The binder covered a stretch of the target where helices, loops and a few strands come together, a surface with a mix of aromatic and charged side chains. The target was an Actinomycetes protein of the polyketide cyclase / dehydrase and lipid transport family, and the binder was a nanobody, numbered here sequentially rather than by an antibody scheme. Nothing was made or assayed, so every structure and binding effect below is a prediction.

Target sequence: MRLLFEVTGVVHAPLEDVRARMFADVGESGSHRLVDRDQGVIAYWGDWWYRGEDSLHPHPEGALVRHRVYNIARQGNWAPYLANKLFLGYRARLEASMRERVRQLEG

Starting nanobody: QVQLQESGGGLVQAGGSLRLSCAASGRTSSIKGMGWFRQAPGKEREFVATVAVRSGTTVYADFVKGRFTLSRDNAKNMVYLQMNSLKPEDTAVYYCGAFVFREVNGRVLPIDYWGQGTQVTVSS

Modelled complex:
């Protein structure tokens, strides 16, 4: 499993309020998912190459939300190449979405 | 929201050729990539080839070694896999796949869609 992208955002709200909001409606997340509210983790993956993980962490100013995208393909190095070519502009989309998610989680 | 339909599978002698087709329907404007995977009995699903819609970049698995060619008809949301110099080890169910970016609760996810598969059988 290889990390492709990571974005973070600091949410200026109490950690437990952020946890409650983050886990209130997880929504669609692909073919497979794992939700662990107590550990502050949401994971989801498809049958192709991707695995996404959201995690929640304490932060002095409130809470830290982390989103990671992994390559879970079992063969060769083709999936990182695909991610770089299939996802032109994807990092920018991830960053914009994290900013919006931070706003939503702050209430 | 995306449906995929494969066609073109069948029985062929070793050294022969087949052309697989995949038609995408539904919300096709959101598709970011399309391609082919295969699964032989008792084996894990294996990457064959894929194309990035925006860049047109095509990636092939190492075992292809120039024998297969992936092409795409942008106007019709079709992808094709021309399979030449077929070997018995190419025998598998071939799946067309597509993915889109979808925003869910501030997350941007590549969501996979798959067809039902088309059988390719290569006899010696």
């Amino acid at each position: 499993m290889r990390l492709l992208f990571e974005v973070t955002g600091v949410v200026h709200a109490p950690l437990e309020d952020v946890r409650a909001r983050m886990f209130a409606d997880v929504g669609e997340s692909g073919s497979h998912r794992l939700v662990d509210r107590d550990q502050g983790v949401i994971a989801y993956w498809g049958d192709w190459w991707y695995r996404g993980e959201d995690s929640l962490h304490p932060h002095p100013e409130g809470a830290l939300v982390r989103h990671r995208v992994y390559n879970i393909a079992r063969q060769g190095n083709w999936a990182p190449y695909l991610a770089n070519k299939l996802f032109l502009g994807y990092r920018a989309r991830l960053e914009a979405s994290m900013r919006e998610r931070v706003r939503q989680l702050e209430g | 929201q995306v449906q995929l339909q494969e066609s073109g599978g069948g029985l062929v002698q070793a050294g022969g050729s087949l052309r697989l087709s995949c038609a995408a329907s539904g919300r096709t404007s959101s598709i970011k990539g399309m391609g082919w995977f295969r699964q032989a009995p008792g084996k894990e699903r294996e990457f064959v080839a894929t194309v990035a819609v925006r860049s047109g970049t095509t990636v092939y698995a190492d075992f292809v070694k120039g024998r297969f060619t992936l092409s795409r008809d942008n106007a019709k949301n079709m992808v094709y896999l021309q399979m030449n110099s077929l070997k018995p080890e190419d025998t598998a169910v071939y799946y067309c796949g597509a993915f889109v970016f979808r925003e869910v609760n501030g997350r941007v996810l590549p969501i996979d869609y798959w067809g039902q598969g088309t059988q390719v059988t290569v006899s010696s």

The first variant combined G33S in CDR1 with F101I and V104L in CDR3, and it seemed to help predicted binding. The starting design had no reliable docked position, but now I101 lay against the target's helical F87 and Y90, while S33 grazed target L86 and L104 grazed target E28. The hydrophobic packing at 101 was a plausible cause, though the changes were not separated. This became the baseline.

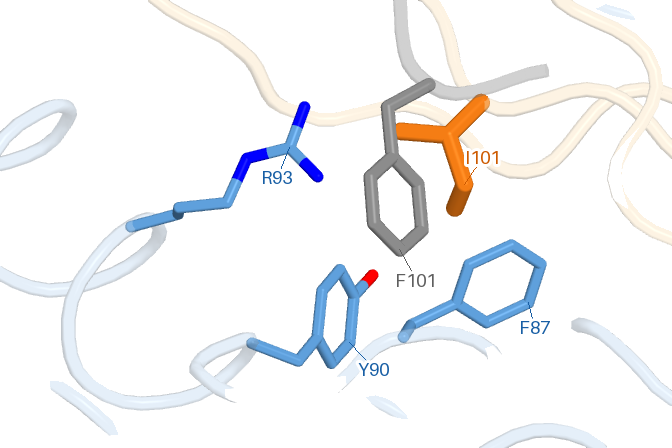
F101I near target F87, Y90 and R93, with the old side chain gray, the new one orange and target residues blue. These views use one predicted model apiece and draw its polar contacts as dashes; the description keeps to bonds found in a majority of the models.

With I101M and E103D in place in CDR3, predicted binding fell sharply, and the model could no longer place the binder with confidence. I101 had packed on target F87 and Y90, and E103 had formed a salt bridge with target R93. Aspartate may have been too short for that bridge, or methionine too flexible for the aromatic patch.

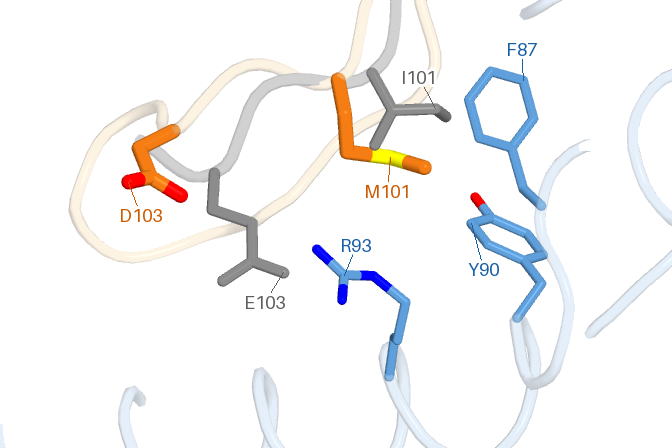
I101M and E103D with target F87, Y90 and R93.

Predicted affinity after E103Y, L104F and G106A was greatly reduced, again without a dependable pose. Tyrosine removed the charge that paired with target R93, phenylalanine added bulk beside target E28, and alanine restricted a glycine whose backbone had hydrogen-bonded to target S97. Both this variant and the previous one replaced E103, which suggested that it mattered without proving it.

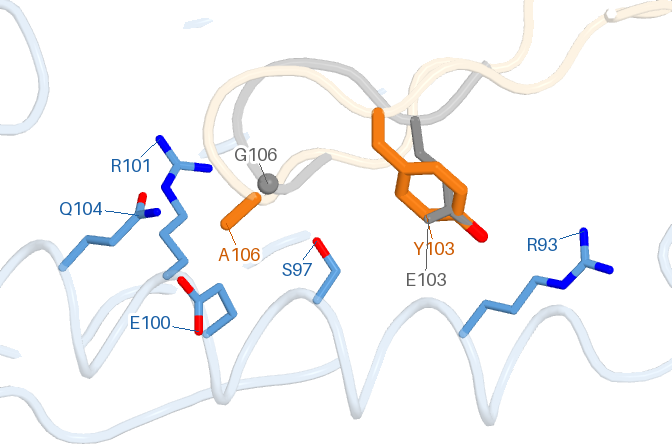
G106A and E103Y with target R93, S97, E100, R101 and Q104.

For V108I and P110F in CDR3, the computed verdict was favorable. V108 had rested on target Y90, R93 and L94; isoleucine kept those, reached S97 and made a backbone hydrogen bond to target Y50. At 110, phenylalanine extended proline's packing on target W49 and Y50 to W48 and F87. Larger hydrophobic groups probably filled this aromatic surface better, and both changes were carried forward.

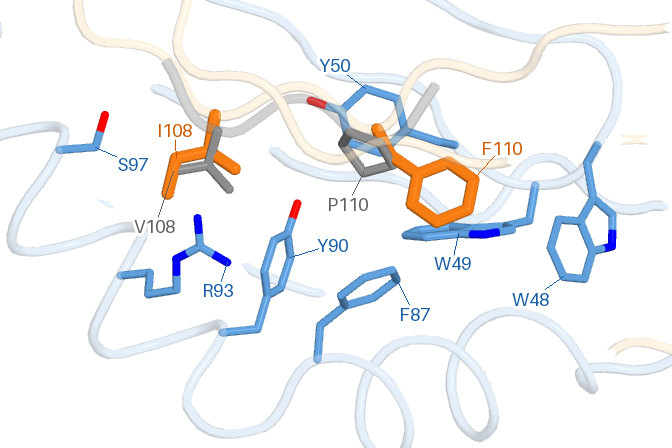
V108I and P110F with target W48, W49, Y50, F87, Y90, R93 and S97.

Following L109R, also in CDR3, predicted affinity increased greatly over the baseline. Leucine had only packed on target Y44. Arginine kept that contact, formed a salt bridge with target D54 and hydrogen-bonded to the backbone of target V26 and E28. The site apparently suited a long side chain with a positive, hydrogen-donating tip. The binder's R102 also gained a salt bridge with target E28, and the change was kept.

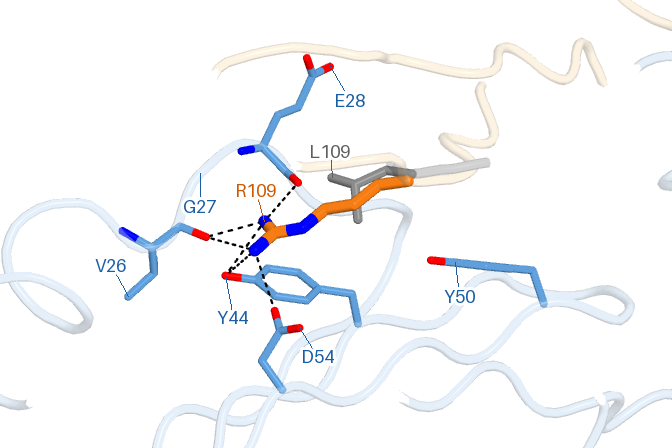
L109R with target V26, G27, E28, Y44, Y50 and D54.

S33I in CDR1 seemed to help binding in the model. Serine had only brushed target L82 and L86, whereas isoleucine packed against target W48 and L86. A larger nonpolar side chain was likely the better match for those greasy neighbors. Although the binder's F110 lost a contact with target Y90, I33 joined the baseline.

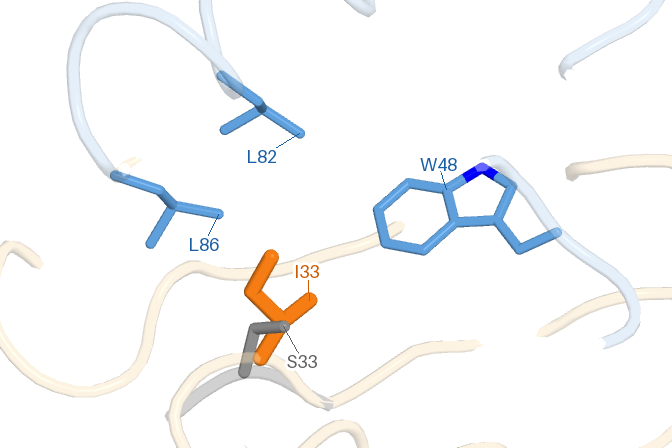
S33I with target W48, L82 and L86.

With I33V, F99Y and I108S together, predicted binding fell steeply and the binder shifted. V33 held target L86 but lost W48, while Y99 in CDR3 added target W49 to its W48 contact. S108 touched R93 and made a backbone hydrogen bond to Y90, but gave up the packing on Y90, L94 and S97 along the target helix. Shrinking hydrophobic side chains was a likely cost, though no single change could be blamed.

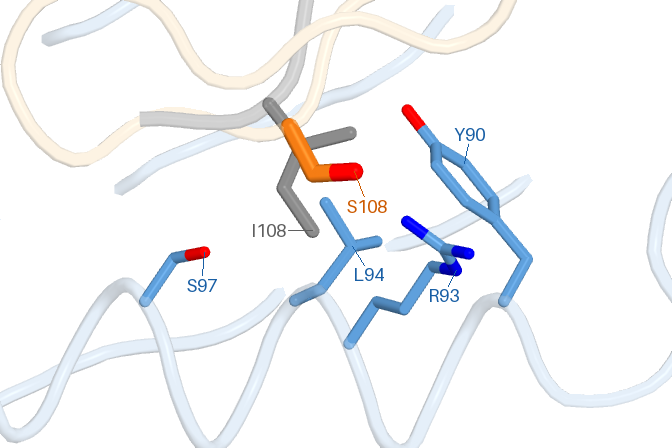
I108S with target Y90, R93, L94 and S97.

Modelled affinity after T50V in CDR2 was essentially unchanged, so the baseline stood. Threonine and valine are nearly the same shape and both packed on target W48, suggesting that the hydroxyl contributed little.

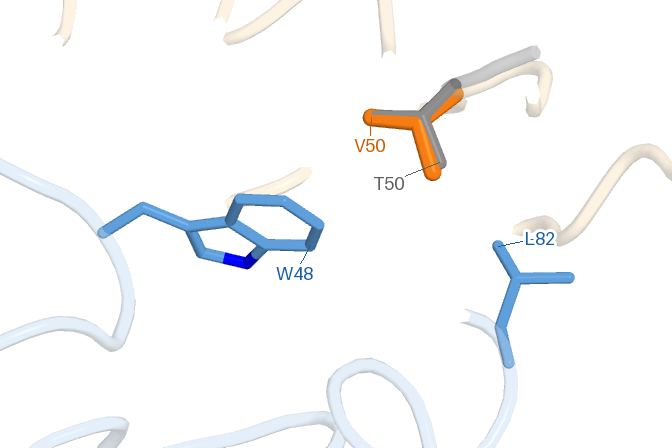
T50V with target W48 and L82.

Looking at V59M in CDR2 with F110I and D112G in CDR3, the predicted verdict was strongly unfavorable. M59 moved from target W78 to Y81 and L82, and I110 kept target W49 and Y50 while adding F87 and Y90. Glycine lost all of D112's hold on the target, including hydrogen bonds to S31 and the D47 backbone. The pose moved, and the salt bridges to target E28 and R93 broke. Losing the polar anchor at 112 may have contributed, but it was not tried alone.

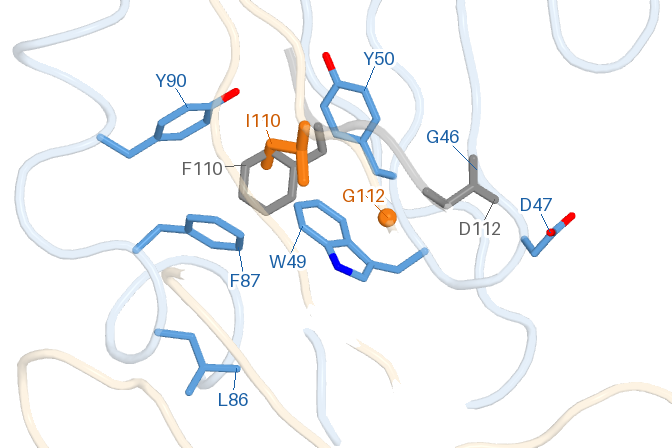
F110I and D112G with target G46, D47, W49, Y50, L86, F87 and Y90.

Following R109Y, F110P and I111V, predicted affinity dropped far below the baseline, and the binder repositioned. Y109 made no lasting contact, forfeiting the bridge to target D54 and the backbone hydrogen bonds. P110 kept target Y50 but not W49, and V111 lost isoleucine's packing on target E28, S29 and G30. Given the earlier gain from arginine alone, its removal was probably part of the damage.

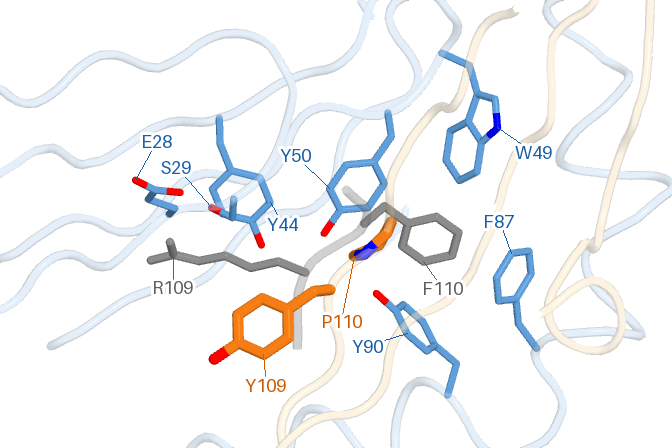
R109Y and F110P with target E28, S29, Y44, W49, Y50, F87 and Y90.

N105E in CDR3 seemed to hurt predicted binding badly. The backbone of N105 had hydrogen-bonded to target Q104, but glutamate paired with target R33 in a shifted pose. The binder's R102 and E103 lost their bridges to target E28 and R93, and G106 lost its bond to target S97. The new charge apparently drew the loop toward a different partner at the expense of existing ones.

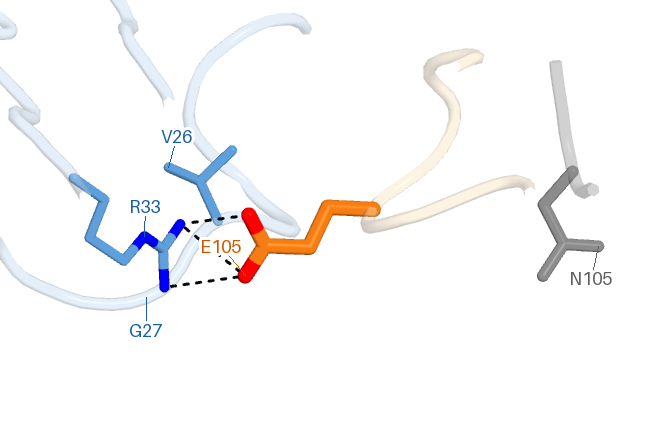
N105E with target V26, G27 and R33, the old binder superimposed on the new pose.

With I108L in place, predicted binding stayed about level, and the change was not adopted. Leucine still covered target Y90, R93 and L94. It missed S97, as did the backbone hydrogen bonds from the binder's G106 and R107, so those contacts seemed dispensable here.

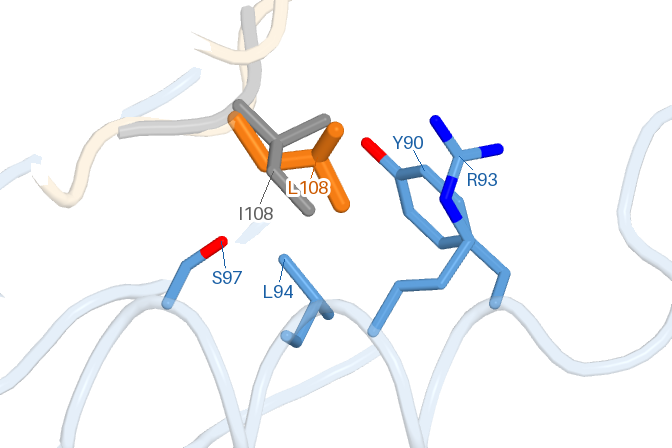
I108L with target Y90, R93, L94 and S97.

Computed affinity after F99M and N105D was reduced. M99 kept target W48 and added W49, while D105 traded target Q104 for a salt bridge with target R33. As with glutamate, the pose slid and the bridges to target E28 and R93 disappeared. The repeat pointed toward the negative charge at 105, although F99M might also have played a part.

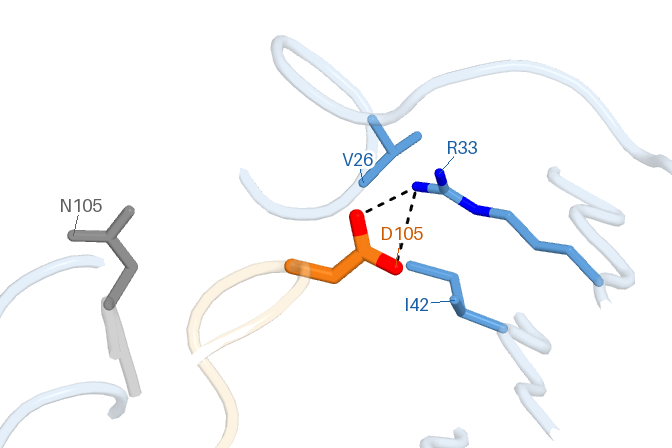
N105D with target V26, R33 and I42, the old binder superimposed on the new pose.

For V59W, the predicted verdict was neutral, leaving the baseline as it was. Tryptophan kept valine's contact with target W78 and spread onto A79 and L82. There was room for it, but the contacts did not explain why the extra packing brought no gain.

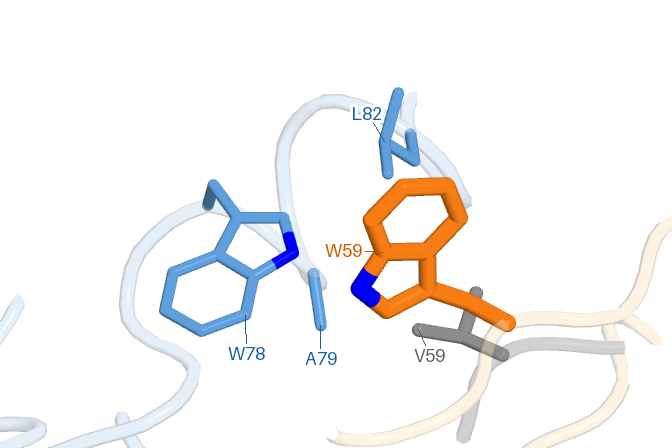
V59W with target W78, A79 and L82.

Following I108F, F110W and D112Q, predicted affinity was roughly maintained, and the baseline stayed. F108 covered target Y90, R93 and L94 but not S97. W110 kept target W49 and Y50, added L86 and Y90, and hydrogen-bonded to Y90. Q112 still hydrogen-bonded to target S31 and D47, without placing a negative charge beside D47. Each may have been an adequate substitute, or gains and losses may have cancelled.

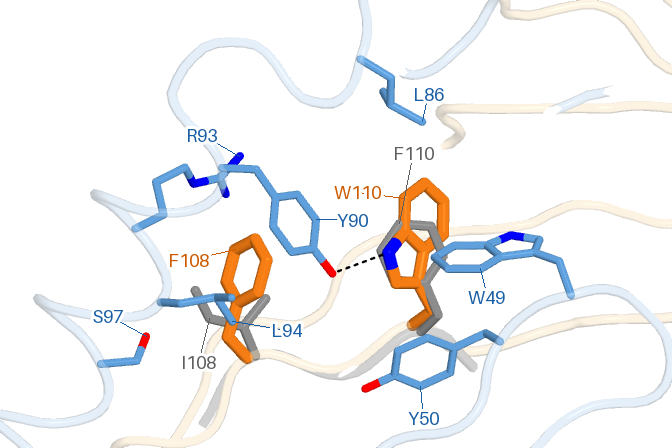
I108F and F110W with target W49, Y50, L86, Y90, R93, L94 and S97.

N105Y seemed not to matter for predicted binding and was not kept. Tyrosine preserved the hydrogen bond to target Q104, which used the binder's backbone. That suggested the trouble with acidic residues here came from charge rather than size.

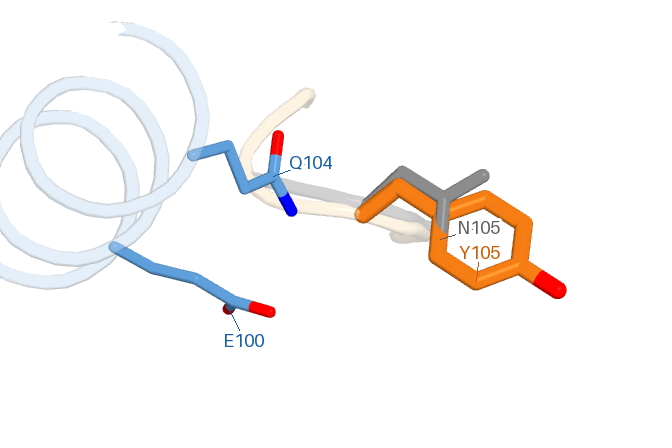
N105Y with target E100 and Q104.

With I108W in place, predicted binding fell. Tryptophan packed only on target Y90, losing R93, L94 and S97. The neighboring backbone bonds to S97 also went, but they had gone harmlessly with leucine, so the likelier cause was a ring too large to lie along the helix.

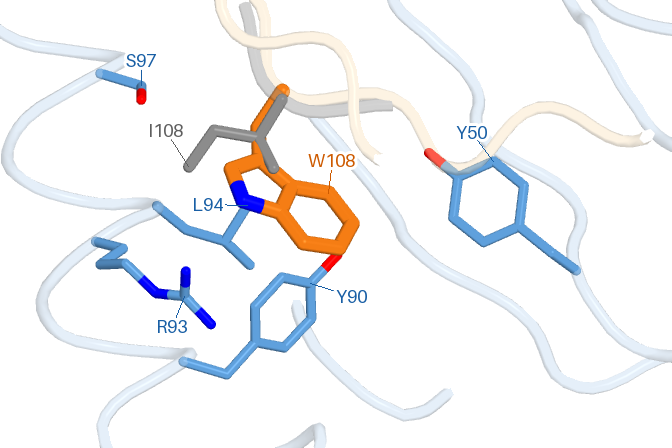
I108W with target Y50, Y90, R93, L94 and S97.

The best design overall was the baseline reached with S33I, carrying G33I, F101I, V104L, V108I, L109R and P110F relative to the start. It had a confidently modelled interface and far better predicted binding than the starting nanobody.

Final nanobody: QVQLQESGGGLVQAGGSLRLSCAASGRTSSIKIMGWFRQAPGKEREFVATVAVRSGTTVYADFVKGRFTLSRDNAKNMVYLQMNSLKPEDTAVYYCGAFVIRELNGRIRFIDYWGQGTQVTVSS

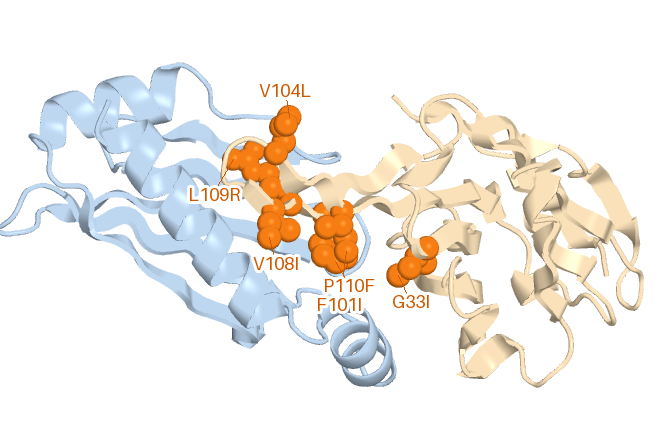
The whole final complex, with the target pale blue, the binder pale orange and side chains that differ from the start as orange spheres.

For this target, the predictions favored an interface carried mainly by CDR3. The clearest preference was arginine at binder position 109, reaching target D54 and the backbone of V26 and E28. Next to it, 108 suited a medium hydrophobic side chain on target Y90, R93 and L94, and 110 suited an aromatic on target W49 and Y50. Outside CDR3, isoleucine at 33 was favored against target W48 and L86, while 50 and 59 tolerated the single changes tried.

On less direct evidence, the predictions also favored keeping the binder's R102 and E103 paired with target E28 and R93, and a hydrogen-bonding side chain at 112. They argued against an acidic residue at 105, tryptophan at 108, and combinations that stripped side-chain contacts from 108, 109, 111 or 112. A new salt bridge or extra packing did not by itself improve predicted binding, especially when the binder had to move to make it.